User: How can a small helical binder cover an oily patch ringed by acidic side chains? The target is a response regulator, and the binder is a 67-residue minibinder.

Target: MPVPALKTIILVEDDLDIQEIGVMSLEDIGEFEVTPCSSGQEALDKAPLVSPDLILLDVMMPGMDGPTTLQRLRQMPETINIPVIFLTAKSQPHEVAEYIRLGAIDVISKPFDPVELCEKIEAIWKHHHD

Starting binder: SEEEEEFVEEAMEIYEEFREEFGELSEKQMRELRKEILYLAHEKLPDWDTLVKVYLQVIRIIDKLEQ

Co-folded model of the target and the binder:
């Protein structure tokens, strides 16, 4: 099976400066189509309409956190199969294992390197579809 | 800081070169400009917090100049 093209990404990040840097990295370097969301609820509202190839989901957000958002995404037919990568400051092996158990395909550590972010995503995408 | 001032000067030089060559910048040219400045920020600025603060300040200035 060939690796499907990665074109469209939802980025869920409540810090607007981090969100803006992430969008610029993904759009300007990666040439992805990016829909930014500033909360878990916004991600739940937009993901069924956007039907992205991938969701980048911050773990620590006020109100609805990343793990809860992922659980809710897995309860809707429109989004149940969309791959999720968590963005997290907590990336010890046992923490990563827990995020994988919750249904993410991988994690990316925060702060992320804006020059290297797209390469990391492409590598994760490729490994997920091997 | 001196690193921040040097970055801002070099970034604005890149912007002026784009304006001199293209005039009013298209959306594609703005993307290329933002990318070049981001690579410069990555090279010149010492840490993530400085990069986020200073890079965004420069981009916001350029956005205003293009309006």
């Amino acid at each position: 099976m060939p690796v499907p093209a990665l074109k469209t990404i939802i980025l869920v990040e409540d810090d607007l400066d981090i969100q803006e840097i992430g969008v610029m990295s993904l759009e300007d370097i990666g040439e992805f189509e990016v829909t930014p969301c500033s909360s878990g609820q916004e991600a739940l509202d937009k993901a069924p309409l956007v039907s992205p190839d991938l969701i980048l989901l911050d773990v620590m957000m006020p109100g609805m956190d990343g793990p809860t958002t992922l659980q809710r995404l897995r309860q809707m037919p429109e989004t149940i199969n969309i791959p999720v990568i968590f963005l997290t400051a907590k990336s010890q092996p046992h923490e990563v294992a827990e995020y994988i158990r919750l249904g993410a395909i991988d994690v990316i550590s925060k702060p992320f390197d804006p020059v290297e972010l797209c390469e990391k995503i492409e590598a994760i995408w490729k490994h997920h579809h091997d | 800081s001196e690193e921040e001032e040097e970055f801002v000067e070099e970034a604005m030089e890149i912007y002026e070169e784009f304006r001199e060559e293209f005039g009013e910048l298209s959306e594609k040219q703005m993307r290329e400009l933002r990318k070049e400045i981001l690579y410069l920020a990555h090279e010149k600025l010492p840490d993530w917090d400085t990069l986020v603060k200073v890079y965004l300040q420069v981009i916001r200035i350029i956005d205003k100049l293009e309006q």

Expert: It has to bury nonpolar surface while leaving the acids with water or polar partners. Binder helices 2 and 3 cover target I18, I21, M24 and I29, plus the target loop from P111 to V115. Around them, binder R34 pairs with target D28, binder R60 pairs with target D17 and E20, and binder H42 hydrogen-bonds to target D113. All structures and binding changes here are computed, not measured. Each step edits the incumbent, the best design so far.

User: Do R34->Y, H42->F, W48->I and R60->Y make a better or a worse binder?

Expert: A far worse one, by prediction. The edits remove both arginines that form salt bridges, the hydrogen-bonding histidine, and the large ring lying against target I18, I21 and the loop. The variant cannot be placed reliably, and no single loss can be blamed.

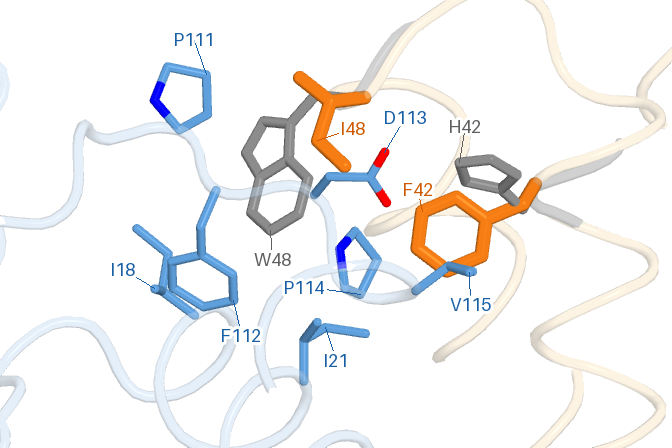
W48->I and H42->F overlaid on the earlier pose near target I18, I21 and P111 to V115, with old side chains gray, new ones orange and target residues blue. Each close-up shows one of several predicted models, with close polar atoms joined by dashes; some don't hold up in repeat predictions, and the text doesn't count them.

User: What is your verdict on K35->Q, L38->V, L51->M and L56->F: help, hindrance or neither?

Expert: A large predicted hindrance. In the incumbent, binder K35 meets target I29, binder L38 and L51 meet target P114, and binder L56 lies along target D17, E20, I21 and M24. Reshaping them together may spoil the fit, but there is no dependable pose to inspect.

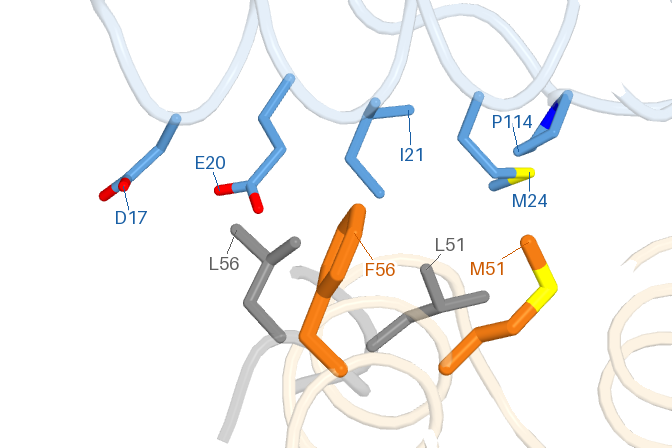
L56->F and L51->M beside target D17, E20, I21, M24 and P114.

User: Is complex formation favoured or disfavoured by R31->K and K35->Y?

Expert: Strongly disfavoured in the model. Binder position 31 still touches target D28, and position 35 still touches target I29, so the contacts do not explain the drop.

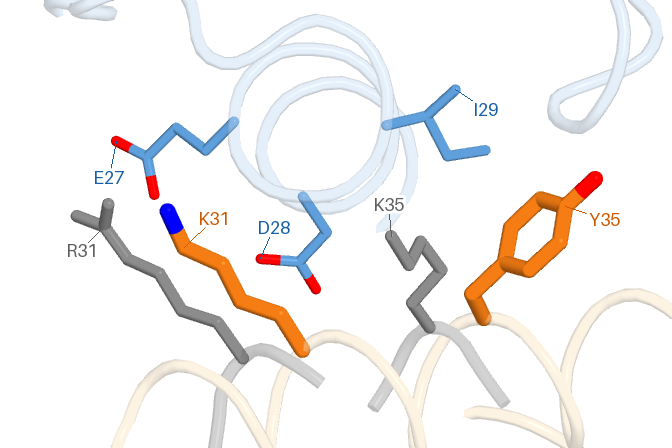
R31->K and K35->Y beside target E27, D28 and I29.

User: Is the binder better or worse with K35->L alone?

Expert: Neither; predicted binding stays comparable. Leucine keeps target I29 and also reaches D28, while nearby packing shifts. The lysine's charge therefore seems dispensable. The starting design remains the incumbent.

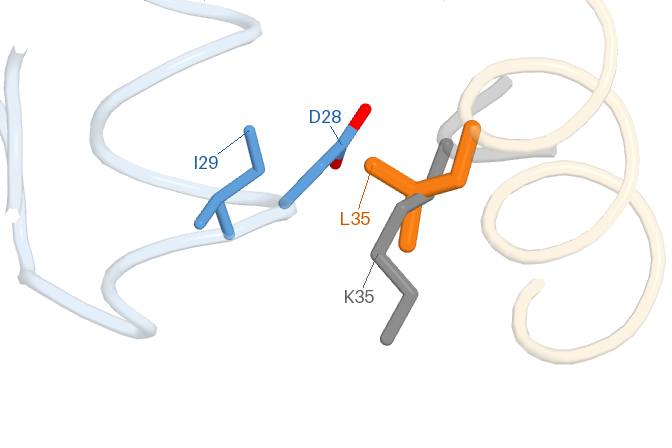
K35->L beside target D28 and I29.

User: Do E9->R and W48->Y help or hinder?

Expert: They are predicted to help, and both enter the incumbent. Binder position 9, on helix 1, has no steady target contact before or after. The tyrosine keeps target P111 and P114 but gives up I18, I21 and F112. Those losses do not explain a gain, and neither edit can take sole credit.

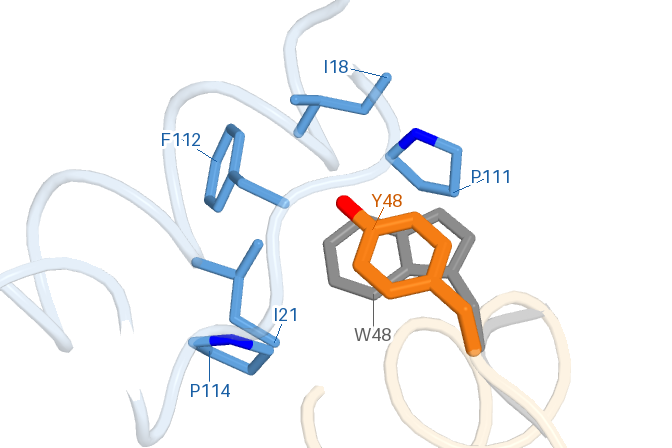
W48->Y among target I18, I21, P111, F112 and P114.

User: Does V52->I favour or disfavour the complex?

Expert: Neither, as modelled, so valine stays. Both side chains touch target D17 and I21, suggesting room for an extra carbon but little reward. Binder Y48 gains a hydrogen bond to target D113 while losing contact with P114.

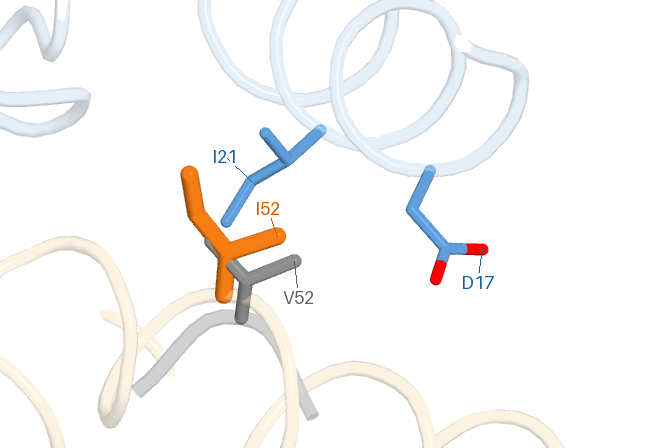
V52->I beside target D17 and I21.

User: Does L56->F give a better or a worse binder?

Expert: A far worse predicted binder. The ring keeps target E20 and M24 and trades D17 for I21. Meanwhile, binder I59 loses target M24, and binder R60 loses its salt bridge to target D17. The bulkier side chain probably disturbs how helix 3 sits.

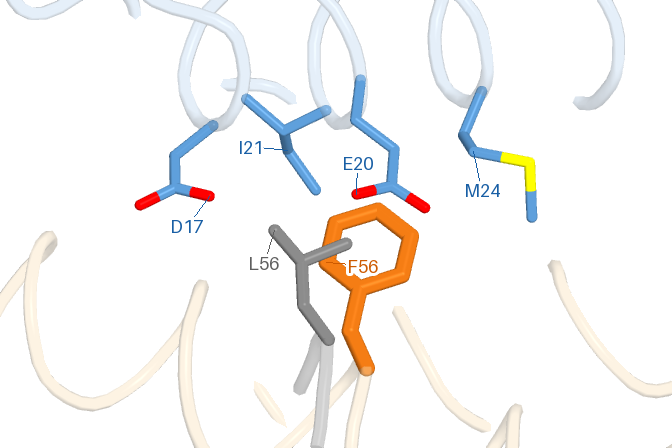
L56->F against target D17, E20, I21 and M24.

User: Are R31->L, L38->F, I59->T and R60->Q a help or a hindrance?

Expert: A severe hindrance in the prediction, with no trustworthy pose. Glutamine cannot replace binder R60's salt bridges to target D17 and E20. The side chains that meet target P114 and M24 also change shape, so several causes are plausible.

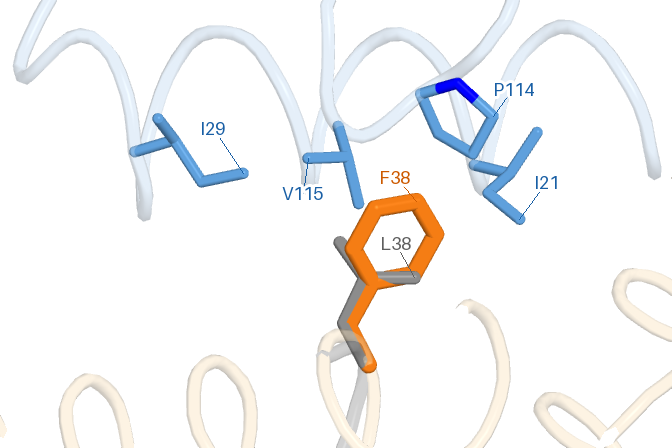
L38->F overlaid on the earlier pose near target I21, I29, P114 and V115.

User: Is association favoured by Y55->F and I59->T, or disfavoured?

Expert: Disfavoured, the model says. Binder F55 keeps target I21 and M24, but binder T59 only grazes M24, and binder Y48 loses target P114. A shorter, polar threonine may cover methionine poorly, though this step does not isolate it.

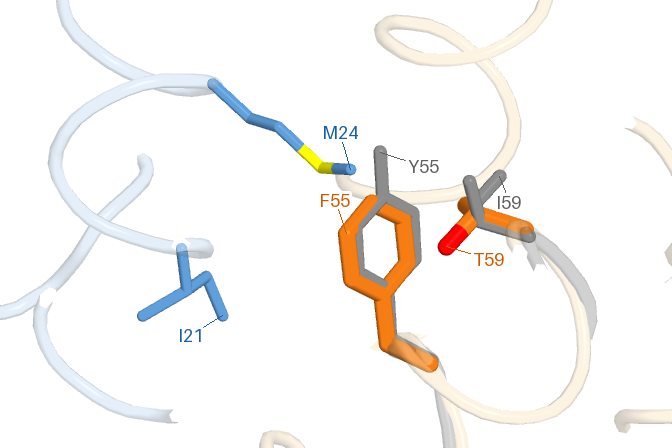
Y55->F and I59->T beside target I21 and M24.

User: Better or worse with H42->F, V52->H, Y55->L and L56->I?

Expert: Far worse in computed binding. The hydrogen-bond partner of target D113 disappears, and the binder surface facing target D17, I21 and M24 is reshaped. No reliable arrangement emerges to show which matters more.

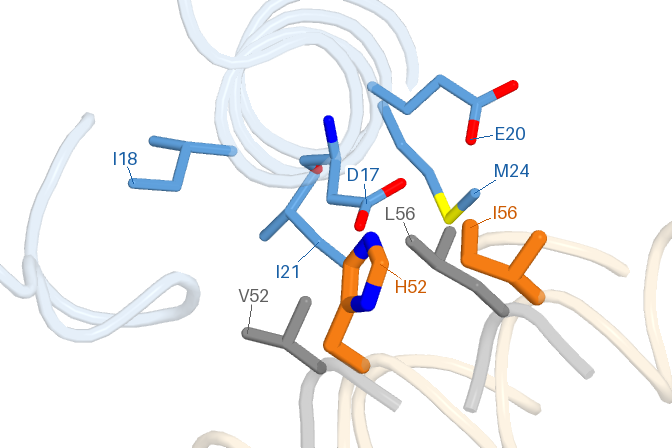
V52->H and L56->I near target D17, I18, E20, I21 and M24.

User: And your verdict on Y48->F?

Expert: A predicted help, and it joins the incumbent. Phenylalanine keeps target P111 and P114 and adds I18 and F112, while binder L56 regains target I21. Only a hydroxyl is removed, which suggests that the plain ring settles more easily into this nonpolar pocket between helix and loop.

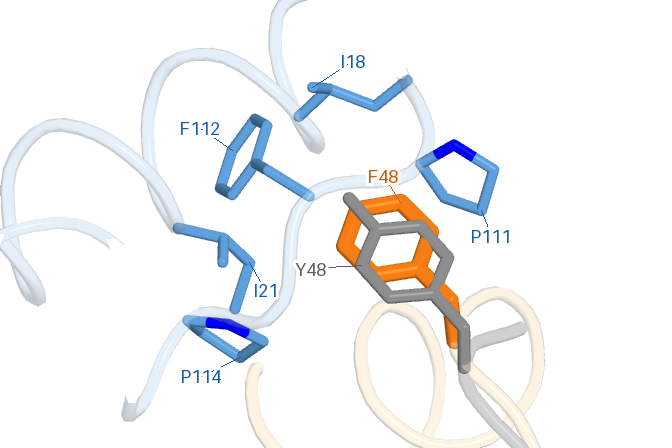
Y48->F among target I18, P111, F112 and P114.

User: Do E2->K and Q57->M favour or disfavour complex formation?

Expert: Neither; it is expected to be about the same, and the incumbent stands. Neither binder position touches the target steadily, before or after.

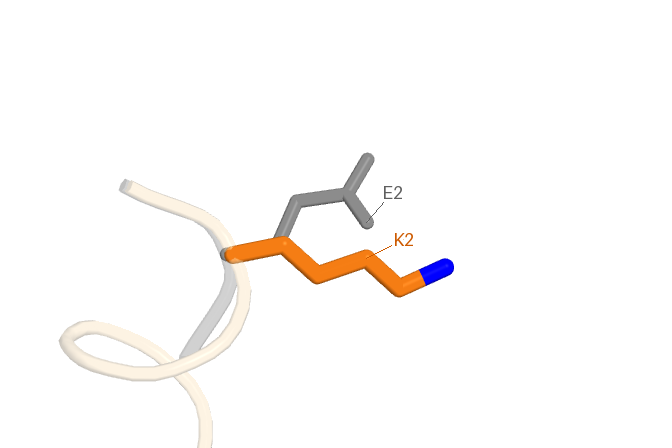
E2->K, with no target residue close enough to draw.

User: Does F22->G make the binder better or worse?

Expert: It stays comparable in the model and is not adopted. This binder loop position makes no lasting target contact either way, although binder F48 loses touch with target F112.

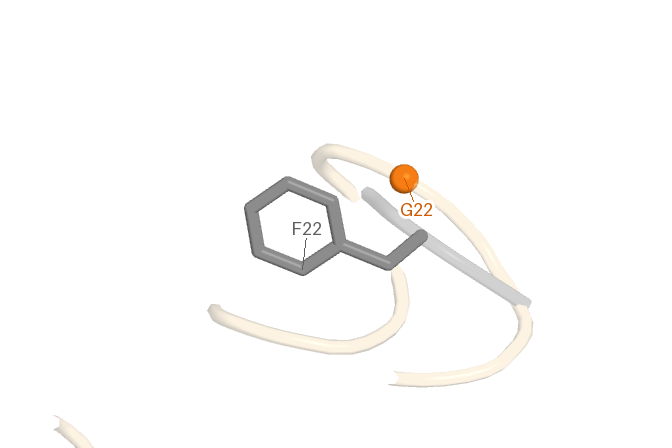
F22->G, with no target residue within drawing range.

User: Is F18->Y on the binder a help, a hindrance or neither?

Expert: Neither, really, by prediction, so it is set aside. Neither ring engages the target from helix 1. A salt bridge between binder R31 and target D28 lapses without evident cost.

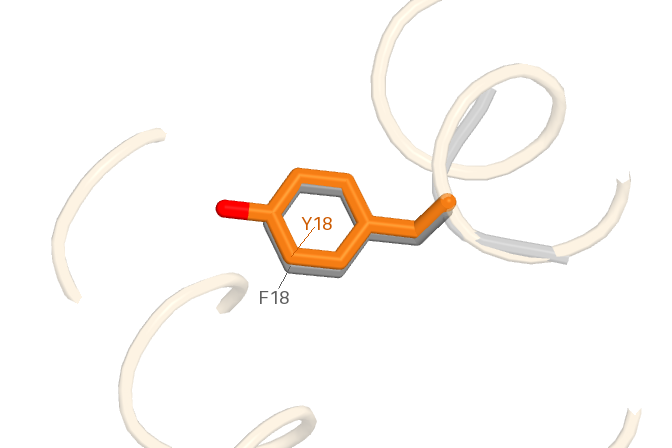
Binder F18->Y, with no target residue near enough to show.

User: Is the complex favoured or disfavoured by K35->Y with L56->F?

Expert: Heavily disfavoured, as computed, and no credible pose remains. Rings replace the lysine beside target D28 and I29 and the leucine along target D17, E20, I21 and M24. This agrees with the earlier result for L56->F alone, but leaves the tyrosine's share unknown.

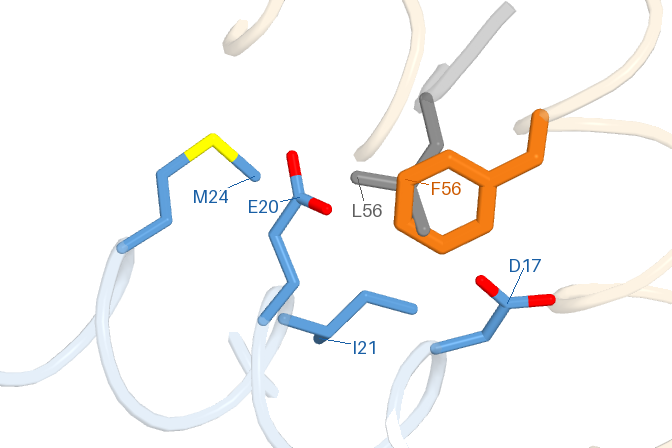
L56->F near target D17, E20, I21 and M24.

User: Do F18->Y, F22->G, E36->R and Y55->I yield a better or a worse binder?

Expert: A better predicted binder, and all four carry forward. Only position 55 contacts the target steadily, with isoleucine meeting target I21 and M24 as tyrosine does. Binder L38 shifts from target P114 to M24 and I29, while binder L56 leaves M24. A compact aliphatic side chain may allow this repacking, but the other edits could contribute by changing the binder's fold or charge.

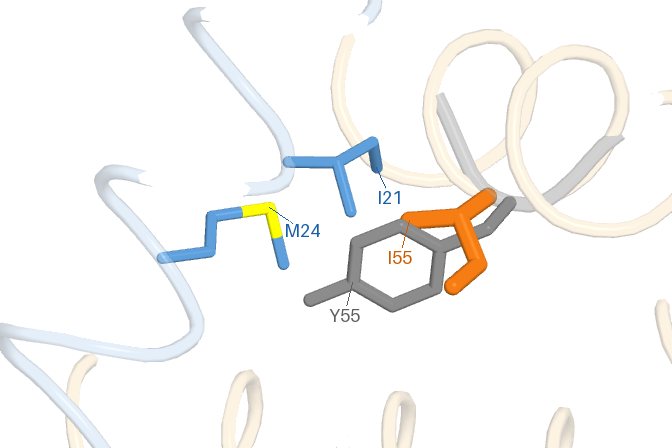
Y55->I against target I21 and M24.

User: Does F48->Y help or hinder in this setting?

Expert: It hinders modelled binding, so phenylalanine stays. Tyrosine holds target P111 but loses I18, F112 and P114. This mirrors the earlier comparison and supports the idea that the pocket accommodates a hydroxyl poorly.

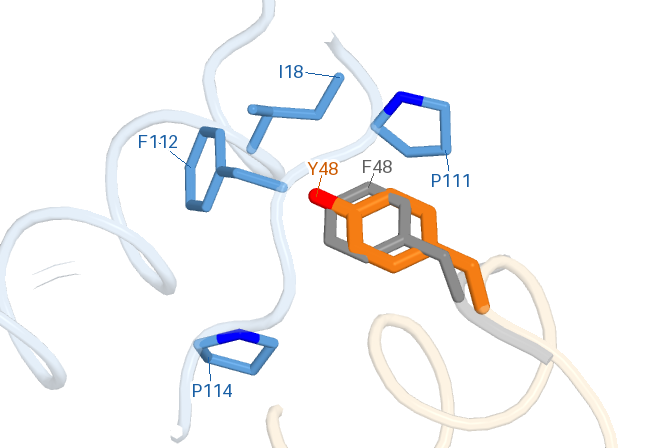
F48->Y among target I18, P111, F112 and P114.

User: Does R34->D favour or disfavour association?

Expert: It is predicted to disfavour it, so arginine stays. Aspartate still touches target M24 and D28, but the salt bridge to D28 gives way to neighbouring negative charges. Repulsion in place of attraction is the likely cost.

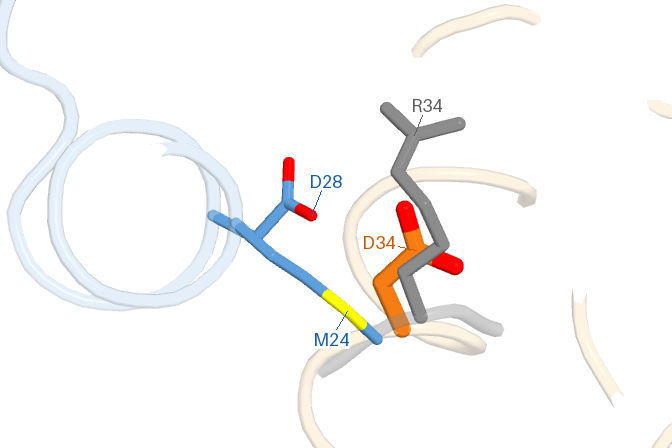
R34->D beside target M24 and D28.

User: Which design comes out best overall?

Expert: The incumbent carrying E9->R, F18->Y, F22->G, E36->R, W48->F and Y55->I. It is predicted to bind far better than the start, with a confidently modelled interface.

Final binder: SEEEEEFVREAMEIYEEYREEGGELSEKQMRELRKRILYLAHEKLPDFDTLVKVILQVIRIIDKLEQ

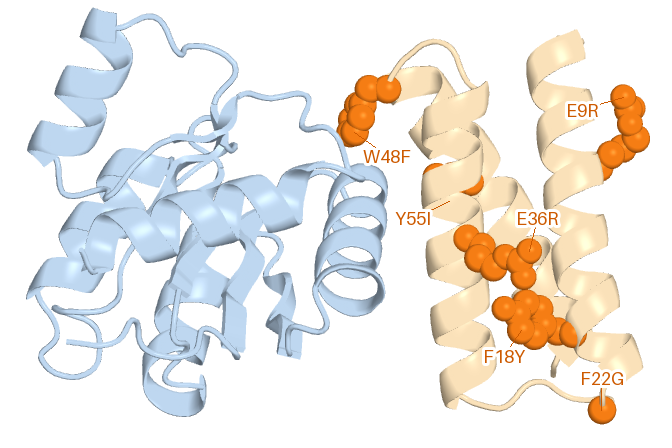
The whole final complex, with the target pale blue, the binder pale orange and side chains that differ from the start as orange spheres.

User: What does this target want from a binder?

Expert: The predictions favour a snug nonpolar centre with polar partners at its rim. The clearest preferences on the binder are phenylalanine at 48 for the pocket by target I18 and P114, leucine at 56 beside target I21, and arginine at 34 opposite target D28.

The favoured design also covers target I21, M24, I29, P114 and V115 with aliphatic binder residues L38, L51, V52, I55 and I59, plus the ring of Y39. Binder H42 hydrogen-bonds to target D113, and binder R60 pairs with target E20. Support for these choices is less direct, coming mostly from contacts and grouped edits.

On the binder, the predictions argue against tyrosine in place of F48, phenylalanine at 56 and an acid at 34, and more tentatively against a small polar residue at 59 or removing several partners of the target's acids at once.